Designing a nanobody against a Flavobacteriaceae acyl carrier protein

This site on a Flavobacteriaceae acyl carrier protein mixes greasy methionines and leucines with acidic side chains and exposed loop backbone. A binder has to cover nonpolar surface without stranding polar groups that would otherwise bond to water. The binder here is a 116-residue nanobody, with three binding loops (CDR1 to CDR3) on a supporting framework.

Target sequence: MKDKIAQFIIEHLANETLATIDGNEDLLGNGIIDSLGMMQLINYIENEAGIQIPPQDMVLENFMTIENMMAYITSSKEHKTRPQ

Starting nanobody: QVQLVESGGGLVRTGGSLRLSCAASGSTSDIGFVKWYRQAPGLQREWIATIYSKEWLKYASSVEGRFTGSRENEETVYLYLNNLEPEDTAVYYCEVIGRRLFEGYWGQGTQVTVSS

Backbone model:
Amino acid sequence: MKDKIAQFIIEHLANETLATIDGNEDLLGNGIIDSLGMMQLINYIENEAGIQIPPQDMVLENFMTIENMMAYITSSKEHKTRPQ
Amino acid sequence: QVQLVESGGGLVRTGGSLRLSCAASGSTSDIGFVKWYRQAPGLQREWIATIYSKEWLKYASSVEGRFTGSRENEETVYLYLNNLEPEDTAVYYCEVIGRRLFEGYWGQGTQVTVSS
């Protein structure tokens, strides 16, 4: 999943040509992608991970870096699989 | 409609200091990244700083060590300009990326003029 996110950013969203992206790189903060690109990336993650990301979770703390995104995805799936 | 208001510009002598502020008006939105730019007449806009938190600050090499960002609250970020030089004369702009939903906003700019 992490590699798929990185590749999607490189191929479709990045403002410049990149060979790789560090998983701790701040995407919006360092200008790698813009706000529209972040929303496109969230849509990509929803489709690839099979999750829905509610607007209340669309915050910088969850999506600043690829590592943040991976932690969010893992947490989201764990909550969906928990017995109520 | 959300608008950003820069303030704190003015005229100072070489070696002087100013405090610029970037504040959201018309809403209680959470400010995420605050990016500062400057533009001198006839030149391209130059990125100079990005502020998110006390632990997340980045500066262009041209201003590093002289300019310091500070986040005072959910709506206001300051940029402290120290040891100003005539080459720092420009209109200073802030851009905000909202913490929620990542919405982008621009201010109208504030003039900084540094005299010898």

All structures and binding effects here are computed estimates that only experiments could confirm. Numbering runs sequentially along each chain and follows no antibody scheme. Every swap is in the binder, and each mutant is made from and compared with the current lead, the best design so far.

At the start, the binder's CDR1 and CDR2 lie against target Asp26, Leu28, Gly29 and Leu60. From CDR3, Phe102 reaches into a hydrophobic patch that includes target Met38, Met39, Ile42, Met58, Val59 and Phe63.

Glu103Gly — predicted call: far worse. This CDR3 glutamate only grazes target Ser35, yet the mutant has no reliable bound pose. So faint a contact does not explain the loss, although glycine may loosen the loop beside binder Phe102.

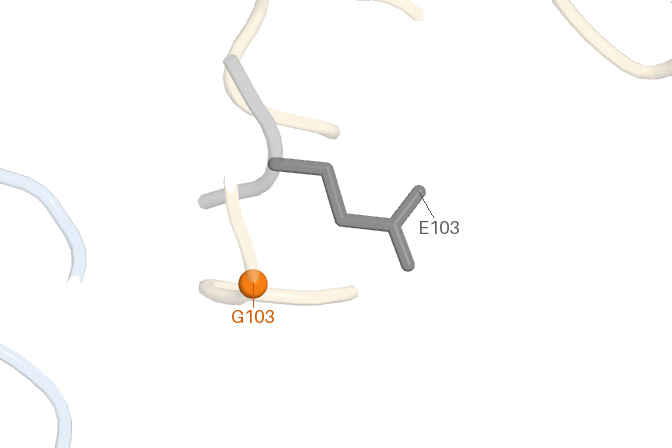
Glu103Gly, with no target residue near enough to draw; close-ups show the old side chain in gray, the new in orange and target residues in blue. In every panel, a dashed line is a polar contact in that particular model; only those that persist from model to model count as bonds in the text.

The Trp56Asn change seems to hurt predicted binding badly. In CDR2, the tryptophan hydrogen-bonds to target Asp26 and rests against both Asp26 and Gly29. With asparagine, the binder cannot be placed with confidence. Asparagine can still donate a hydrogen bond, but probably lacks the reach and broad face that this pose relies on.

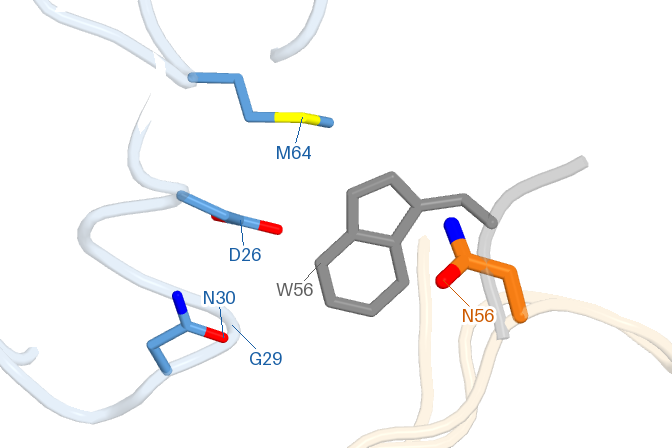
Trp56Asn beside target Asp26, Gly29, Asn30 and Met64.

Our model estimates that Ser53Asn, Trp56Arg and Leu57Ile together greatly diminish binding. No dependable pose emerges for this CDR2 mutant. Of the three original residues, only the tryptophan steadily touches the target, so its removal is a natural suspect, but the swaps cannot be separated.

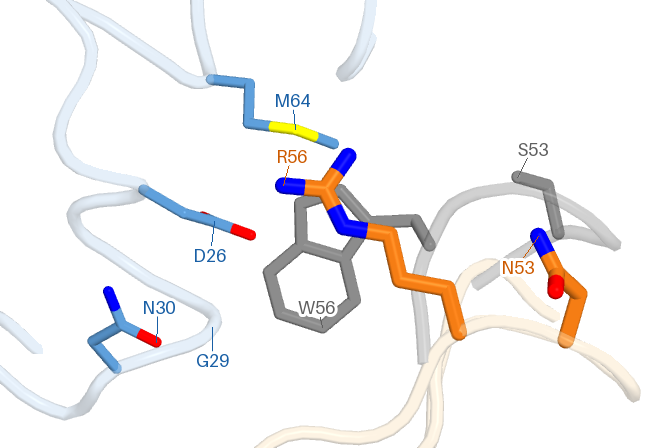
Trp56Arg and Ser53Asn with target Asp26, Gly29, Asn30 and Met64.

Here's the takeaway for Trp56Arg with Gly104Ser: predicted binding deteriorates. The arginine only brushes target Asp26 and Met64, while the CDR3 serine skims target Ser35 as glycine does. Binder Tyr52 takes over the hydrogen bond to target Asp26 and the packing on Asp26 and Gly29, but binder Phe33 loses target Met64. The handover apparently falls short of paying for the two swaps.

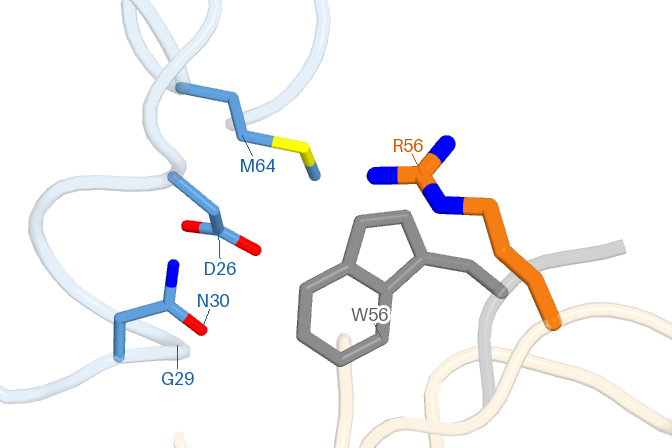
Trp56Arg near target Asp26, Gly29, Asn30 and Met64.

For Gly98Met, Phe102Asn and Glu103Gly together, the computed binding call is improved relative to the current lead. In CDR3, position 98 still only grazes target Leu60. Asn102 gives up the phenylalanine's extensive packing for a light touch on target Met39, and the backbone hydrogen bond to target Ser35 passes from binder position 102 to Gly103.

The pose also shifts. Binder Lys35 gains a hydrogen bond to the backbone of target Ile33, and framework Trp47 settles against target Asn30 and Gly31. Binder Phe33 and Tyr52 leave target Met64, and binder Lys35 stops packing on target Gly29. The gain plausibly comes from this new seating, and no single swap can claim it. All three carry forward, including Glu103Gly, which is harmful alone.

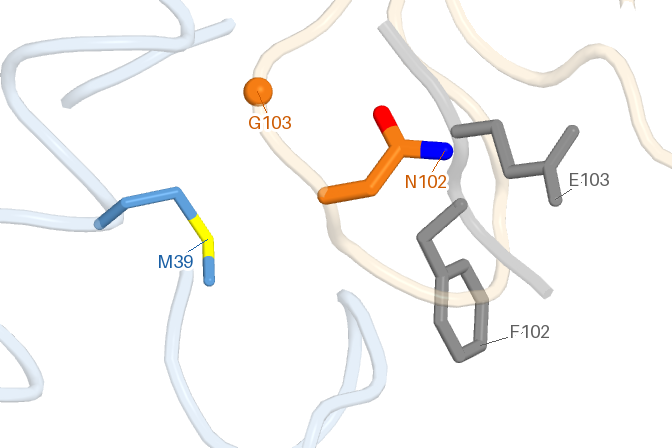
Phe102Asn and Glu103Gly near target Met39, with the old binder laid onto the new pose.

Introducing Gly104Ser is expected to lower binding sharply. The CDR3 glycine makes only glancing contact with target Ser35, but serine leaves the complex without a trustworthy pose. The contacts offer no explanation; the loop may need a backbone shape or a tight fit that glycine allows.

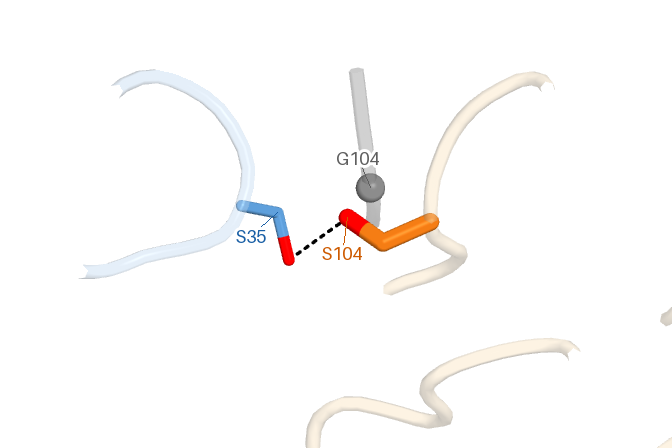
Gly104Ser beside target Ser35.

Arg99Trp — predicted call: far worse. This CDR3 position keeps its backbone-to-backbone hydrogen bond with target Leu60, and the indole adds packing there. Binder Tyr52 gains a bond to target Asp26, while binder Ile97 loses its packing on target Ser35. These changes hardly account for so large a drop. Removing a positive charge near an acidic surface may contribute.

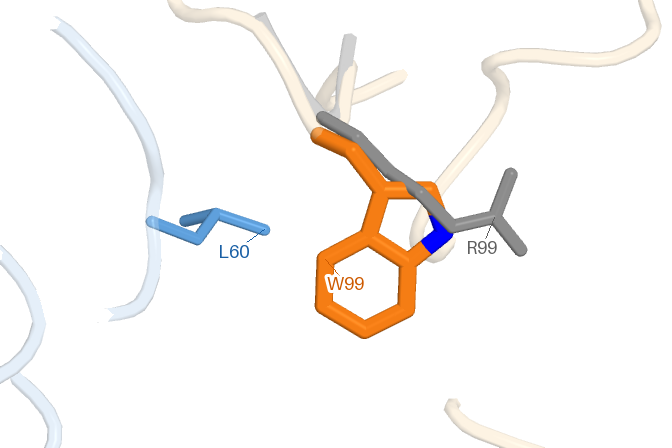
Arg99Trp beside target Leu60.

The Trp56Arg change seems to help predicted binding. In the current lead, the tryptophan rests on target Gly29 but no longer bonds to target Asp26. Arginine makes no lasting contact of its own. Instead, binder Tyr52 bonds to target Asp26 and covers Gly29, and binder Lys35 packs against target Leu28. Removing the indole may let these residues settle in, and probably costs less now than in the starting pose, where tryptophan does more. The swap joins the current lead.

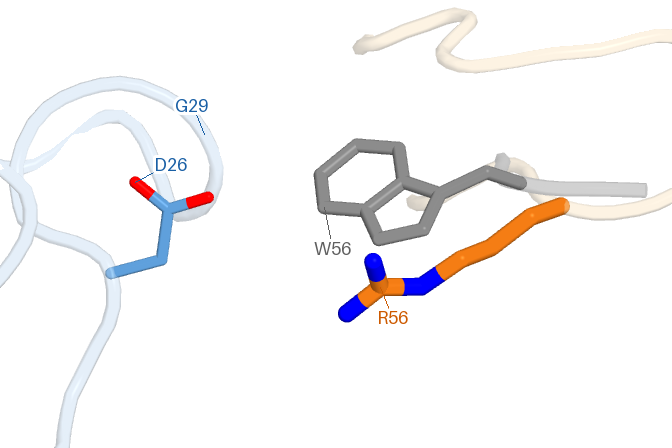
Trp56Arg with target Asp26 and Gly29.

Our model estimates that Val34Phe with Ile97Val boosts binding. Position 34 in CDR1 has no stable target contact before or after. In CDR3, isoleucine lies against target Leu28, Ser35 and Leu60, whereas valine keeps only Leu60. Binder Gly103 also loses its backbone bond to target Ser35. The contacts therefore do not explain the gain, which might arise from packing within the nanobody. Both swaps carry forward.

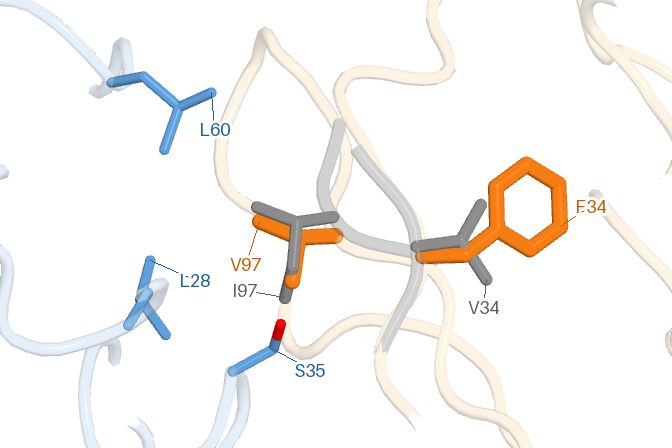
Ile97Val and Val34Phe with target Leu28, Ser35 and Leu60.

Here's the takeaway for Lys35Leu with Thr50Ser: modelled binding deteriorates severely. The CDR1 lysine hydrogen-bonds to the backbone of target Leu28 and Ile33 and packs against Leu28. A leucine side chain cannot make those bonds and scarcely reaches Leu28. In CDR2, serine preserves threonine's packing on target Gly29 and the bond to its backbone. That points toward the lysine as the costlier loss, without isolating it.

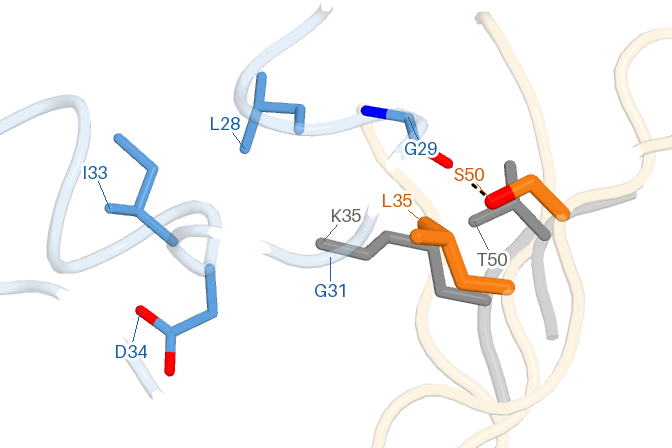
Lys35Leu and Thr50Ser with target Leu28, Gly29, Gly31, Ile33 and Asp34.

For Lys35Phe, the computed binding call is greatly weakened relative to the current lead. No convincing pose remains. Lysine's ammonium group suits the backbone carbonyls of target Leu28 and Ile33, while a phenyl ring has no donor to offer them. As with leucine, a hydrophobic replacement appears to leave this polar spot unsatisfied.

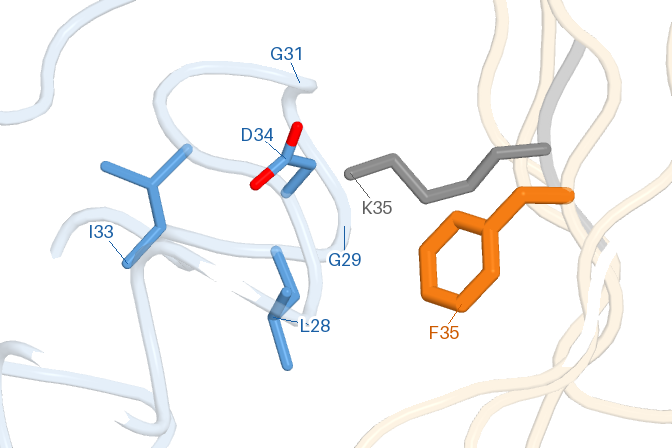
Lys35Phe with target Leu28, Gly29, Gly31, Ile33 and Asp34.

Introducing Phe33Lys and Gly103Tyr is expected to lower binding steeply. In CDR1, phenylalanine covers target Leu28, Gly29 and Leu60. Lysine keeps only Leu60 and adds a salt bridge to target Asp26. The CDR3 tyrosine turns faint contacts with target Leu36 and Met39 into packing, while binder Lys35 loses its packing on target Leu28. The new contacts may be poor compensation for uncovering Leu28, though either swap could be responsible.

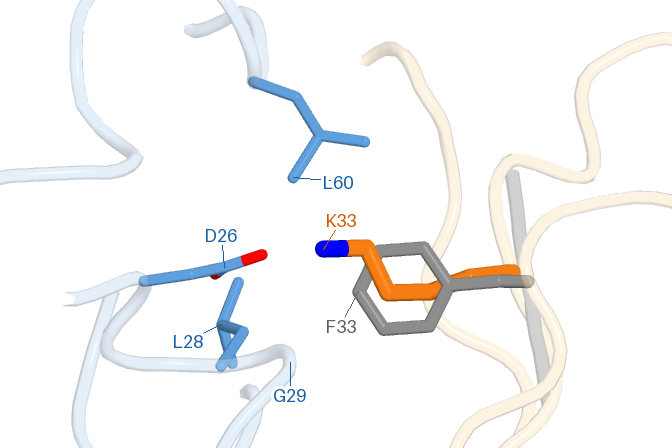
Phe33Lys with target Asp26, Leu28, Gly29 and Leu60.

Leu101Phe with Gly103Ala — predicted call: worse. In the current lead, Leu101 of CDR3 occupies the patch formed by target Met38, Met58, Val59, Leu60 and Phe63. Phenylalanine keeps the backbone bond to target Met58 but trades Phe63 for Leu28. Alanine, like glycine, only skims the target. Binder Lys58 gains a salt bridge to target Asp26, but binder Arg99 loses its backbone bond to target Leu60, and binder Phe33 and Lys35 each lose some packing. The larger ring may unsettle its neighbors, although alanine could share the blame.

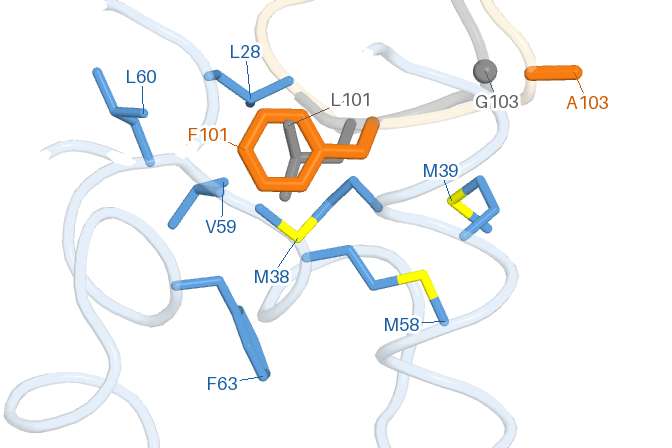
Leu101Phe and Gly103Ala with target Leu28, Met38, Met39, Met58, Val59, Leu60 and Phe63.

The Thr50Val change seems to hurt predicted binding greatly. Valine has nearly the shape of threonine, with a methyl in place of the hydroxyl. It still sits against target Gly29 but cannot hydrogen-bond to that residue's backbone. With little else altered, this mutant strongly suggests that the CDR2 hydroxyl matters.

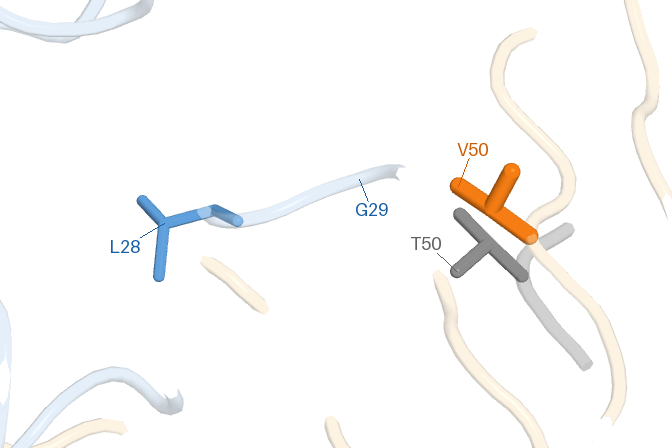
Thr50Val beside target Leu28 and Gly29.

Our model estimates that Leu101Ile leaves binding about the same. Isoleucine retains all of leucine's packing partners and the backbone bond to target Met58, and also reaches target Met39 and Ile42. The patch appears to accept either branched aliphatic side chain, with no clear reward for the extra contacts. The current lead keeps leucine.

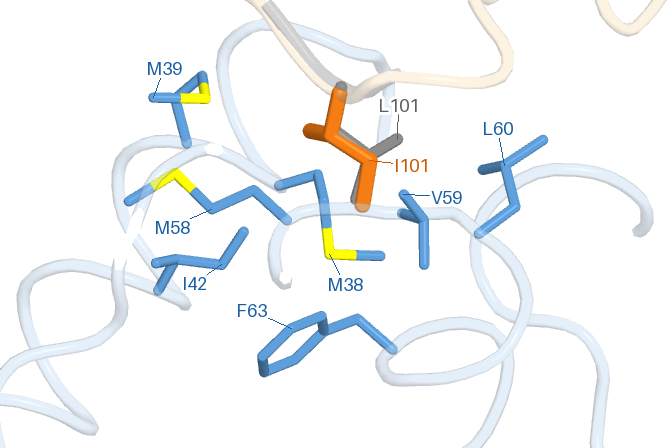
Leu101Ile with target Met38, Met39, Ile42, Met58, Val59, Leu60 and Phe63.

Here's the takeaway for Met98Leu with Leu101Phe: predicted binding deteriorates drastically. Position 98 still only brushes target Leu60, phenylalanine keeps leucine's packing partners and backbone bond, and binder Arg100 gains packing on target Val59. The contacts leave the drop unexplained. Strain within CDR3 from either swap is one possibility.

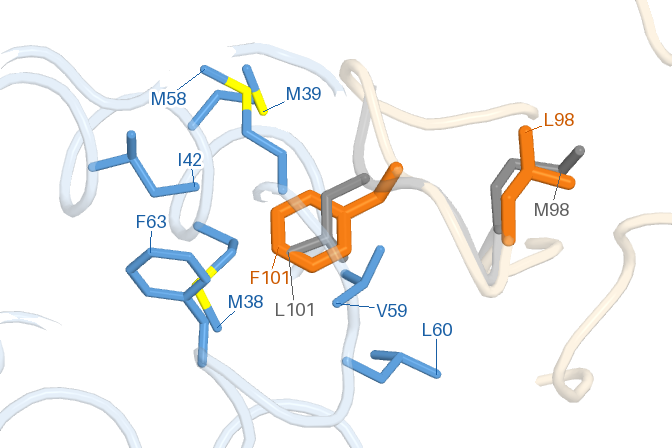
Leu101Phe and Met98Leu with target Met38, Met39, Ile42, Met58, Val59, Leu60 and Phe63.

For Gly103Asp with Gly104Lys, the computed binding call is greatly weakened relative to the current lead. Aspartate presses against target Leu36 and Met39, lysine loses glycine's light touch on target Ser35, and framework Arg45 gains a salt bridge to target Asp34. Placing a carboxylate on greasy side chains is probably costly, and replacing two glycines may also restrict how CDR3 bends.

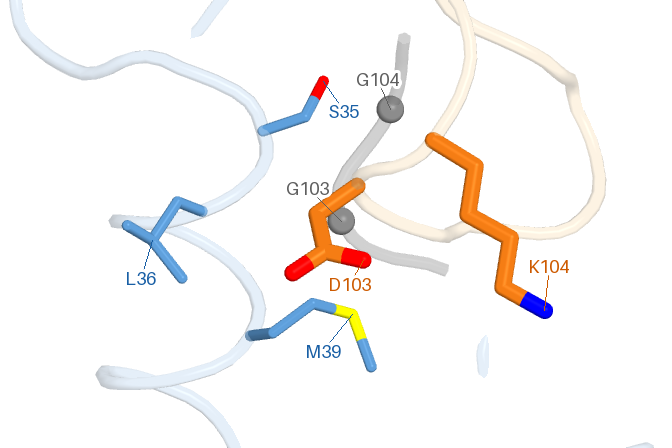
Gly103Asp and Gly104Lys with target Ser35, Leu36 and Met39.

Introducing Tyr52Met, Val97Leu and Arg100Trp is expected to lower binding by a wide margin. In CDR2, methionine loses tyrosine's hydrogen bond to target Asp26 and its packing on Gly29. In CDR3, position 97 moves from target Leu60 to Leu28 and Ser35, and tryptophan lies on target Gln56 and Val59, replacing arginine's faint contacts. Binder Lys58 and Gly103 gain polar links to target Asp26 and Ser35, respectively. However, binder Phe33 and Lys35 both stop packing on target Leu28, and Phe33 also leaves target Gly29. The losses along this stretch plausibly outweigh the additions, though no swap is isolated.

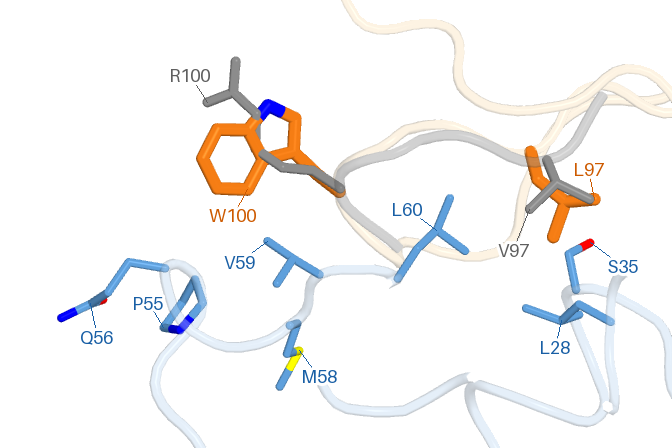
Val97Leu and Arg100Trp with target Leu28, Ser35, Pro55, Gln56, Met58, Val59 and Leu60.

The best design overall carries Val34Phe, Trp56Arg, Ile97Val, Gly98Met, Phe102Asn and Glu103Gly. It is predicted to bind far better than the start, and its interface is modelled with confidence.

Final nanobody: QVQLVESGGGLVRTGGSLRLSCAASGSTSDIGFFKWYRQAPGLQREWIATIYSKERLKYASSVEGRFTGSRENEETVYLYLNNLEPEDTAVYYCEVVMRRLNGGYWGQGTQVTVSS

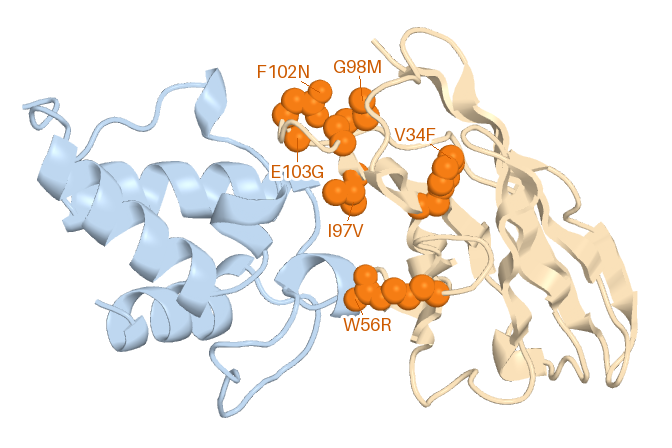
The whole final complex, with the target in pale blue, the binder in pale orange and side chains that differ from the start as orange spheres.

The predictions favor a binder that offers hydrogen bonds along the target's stretch from Asp26 to Ser35. Binder Lys35 supplies an ammonium group to the backbone of target Leu28 and Ile33. Binder Thr50 and Tyr52 supply hydroxyls to the backbone of target Gly29 and to target Asp26, respectively. Binder Lys58 bonds to target Asn30 and binder Glu95 to target Ser35, with framework Trp47 and Trp106 packing alongside, although no swap tests these four.

On the nonpolar surface, the predictions favor aromatic binder Phe33 over target Leu28 and Leu60, and leucine or isoleucine at binder position 101 in the methionine-rich patch. A compact valine at binder position 97 does well when paired with Phe34. The backbones of binder Arg99 and Leu101 hold CDR3 against target Leu60 and Met58. In this pose, arginine is preferred to tryptophan at binder positions 56 and 99, and glycine fares best at 103 and 104.

The predictions disfavor replacing the hydrogen-bond donors with hydrophobic groups or enlarging those two glycines, and both mutants containing Phe101 fall behind. They also caution against counting on added contacts or salt bridges alone, and support retesting a rejected swap once the pose has shifted.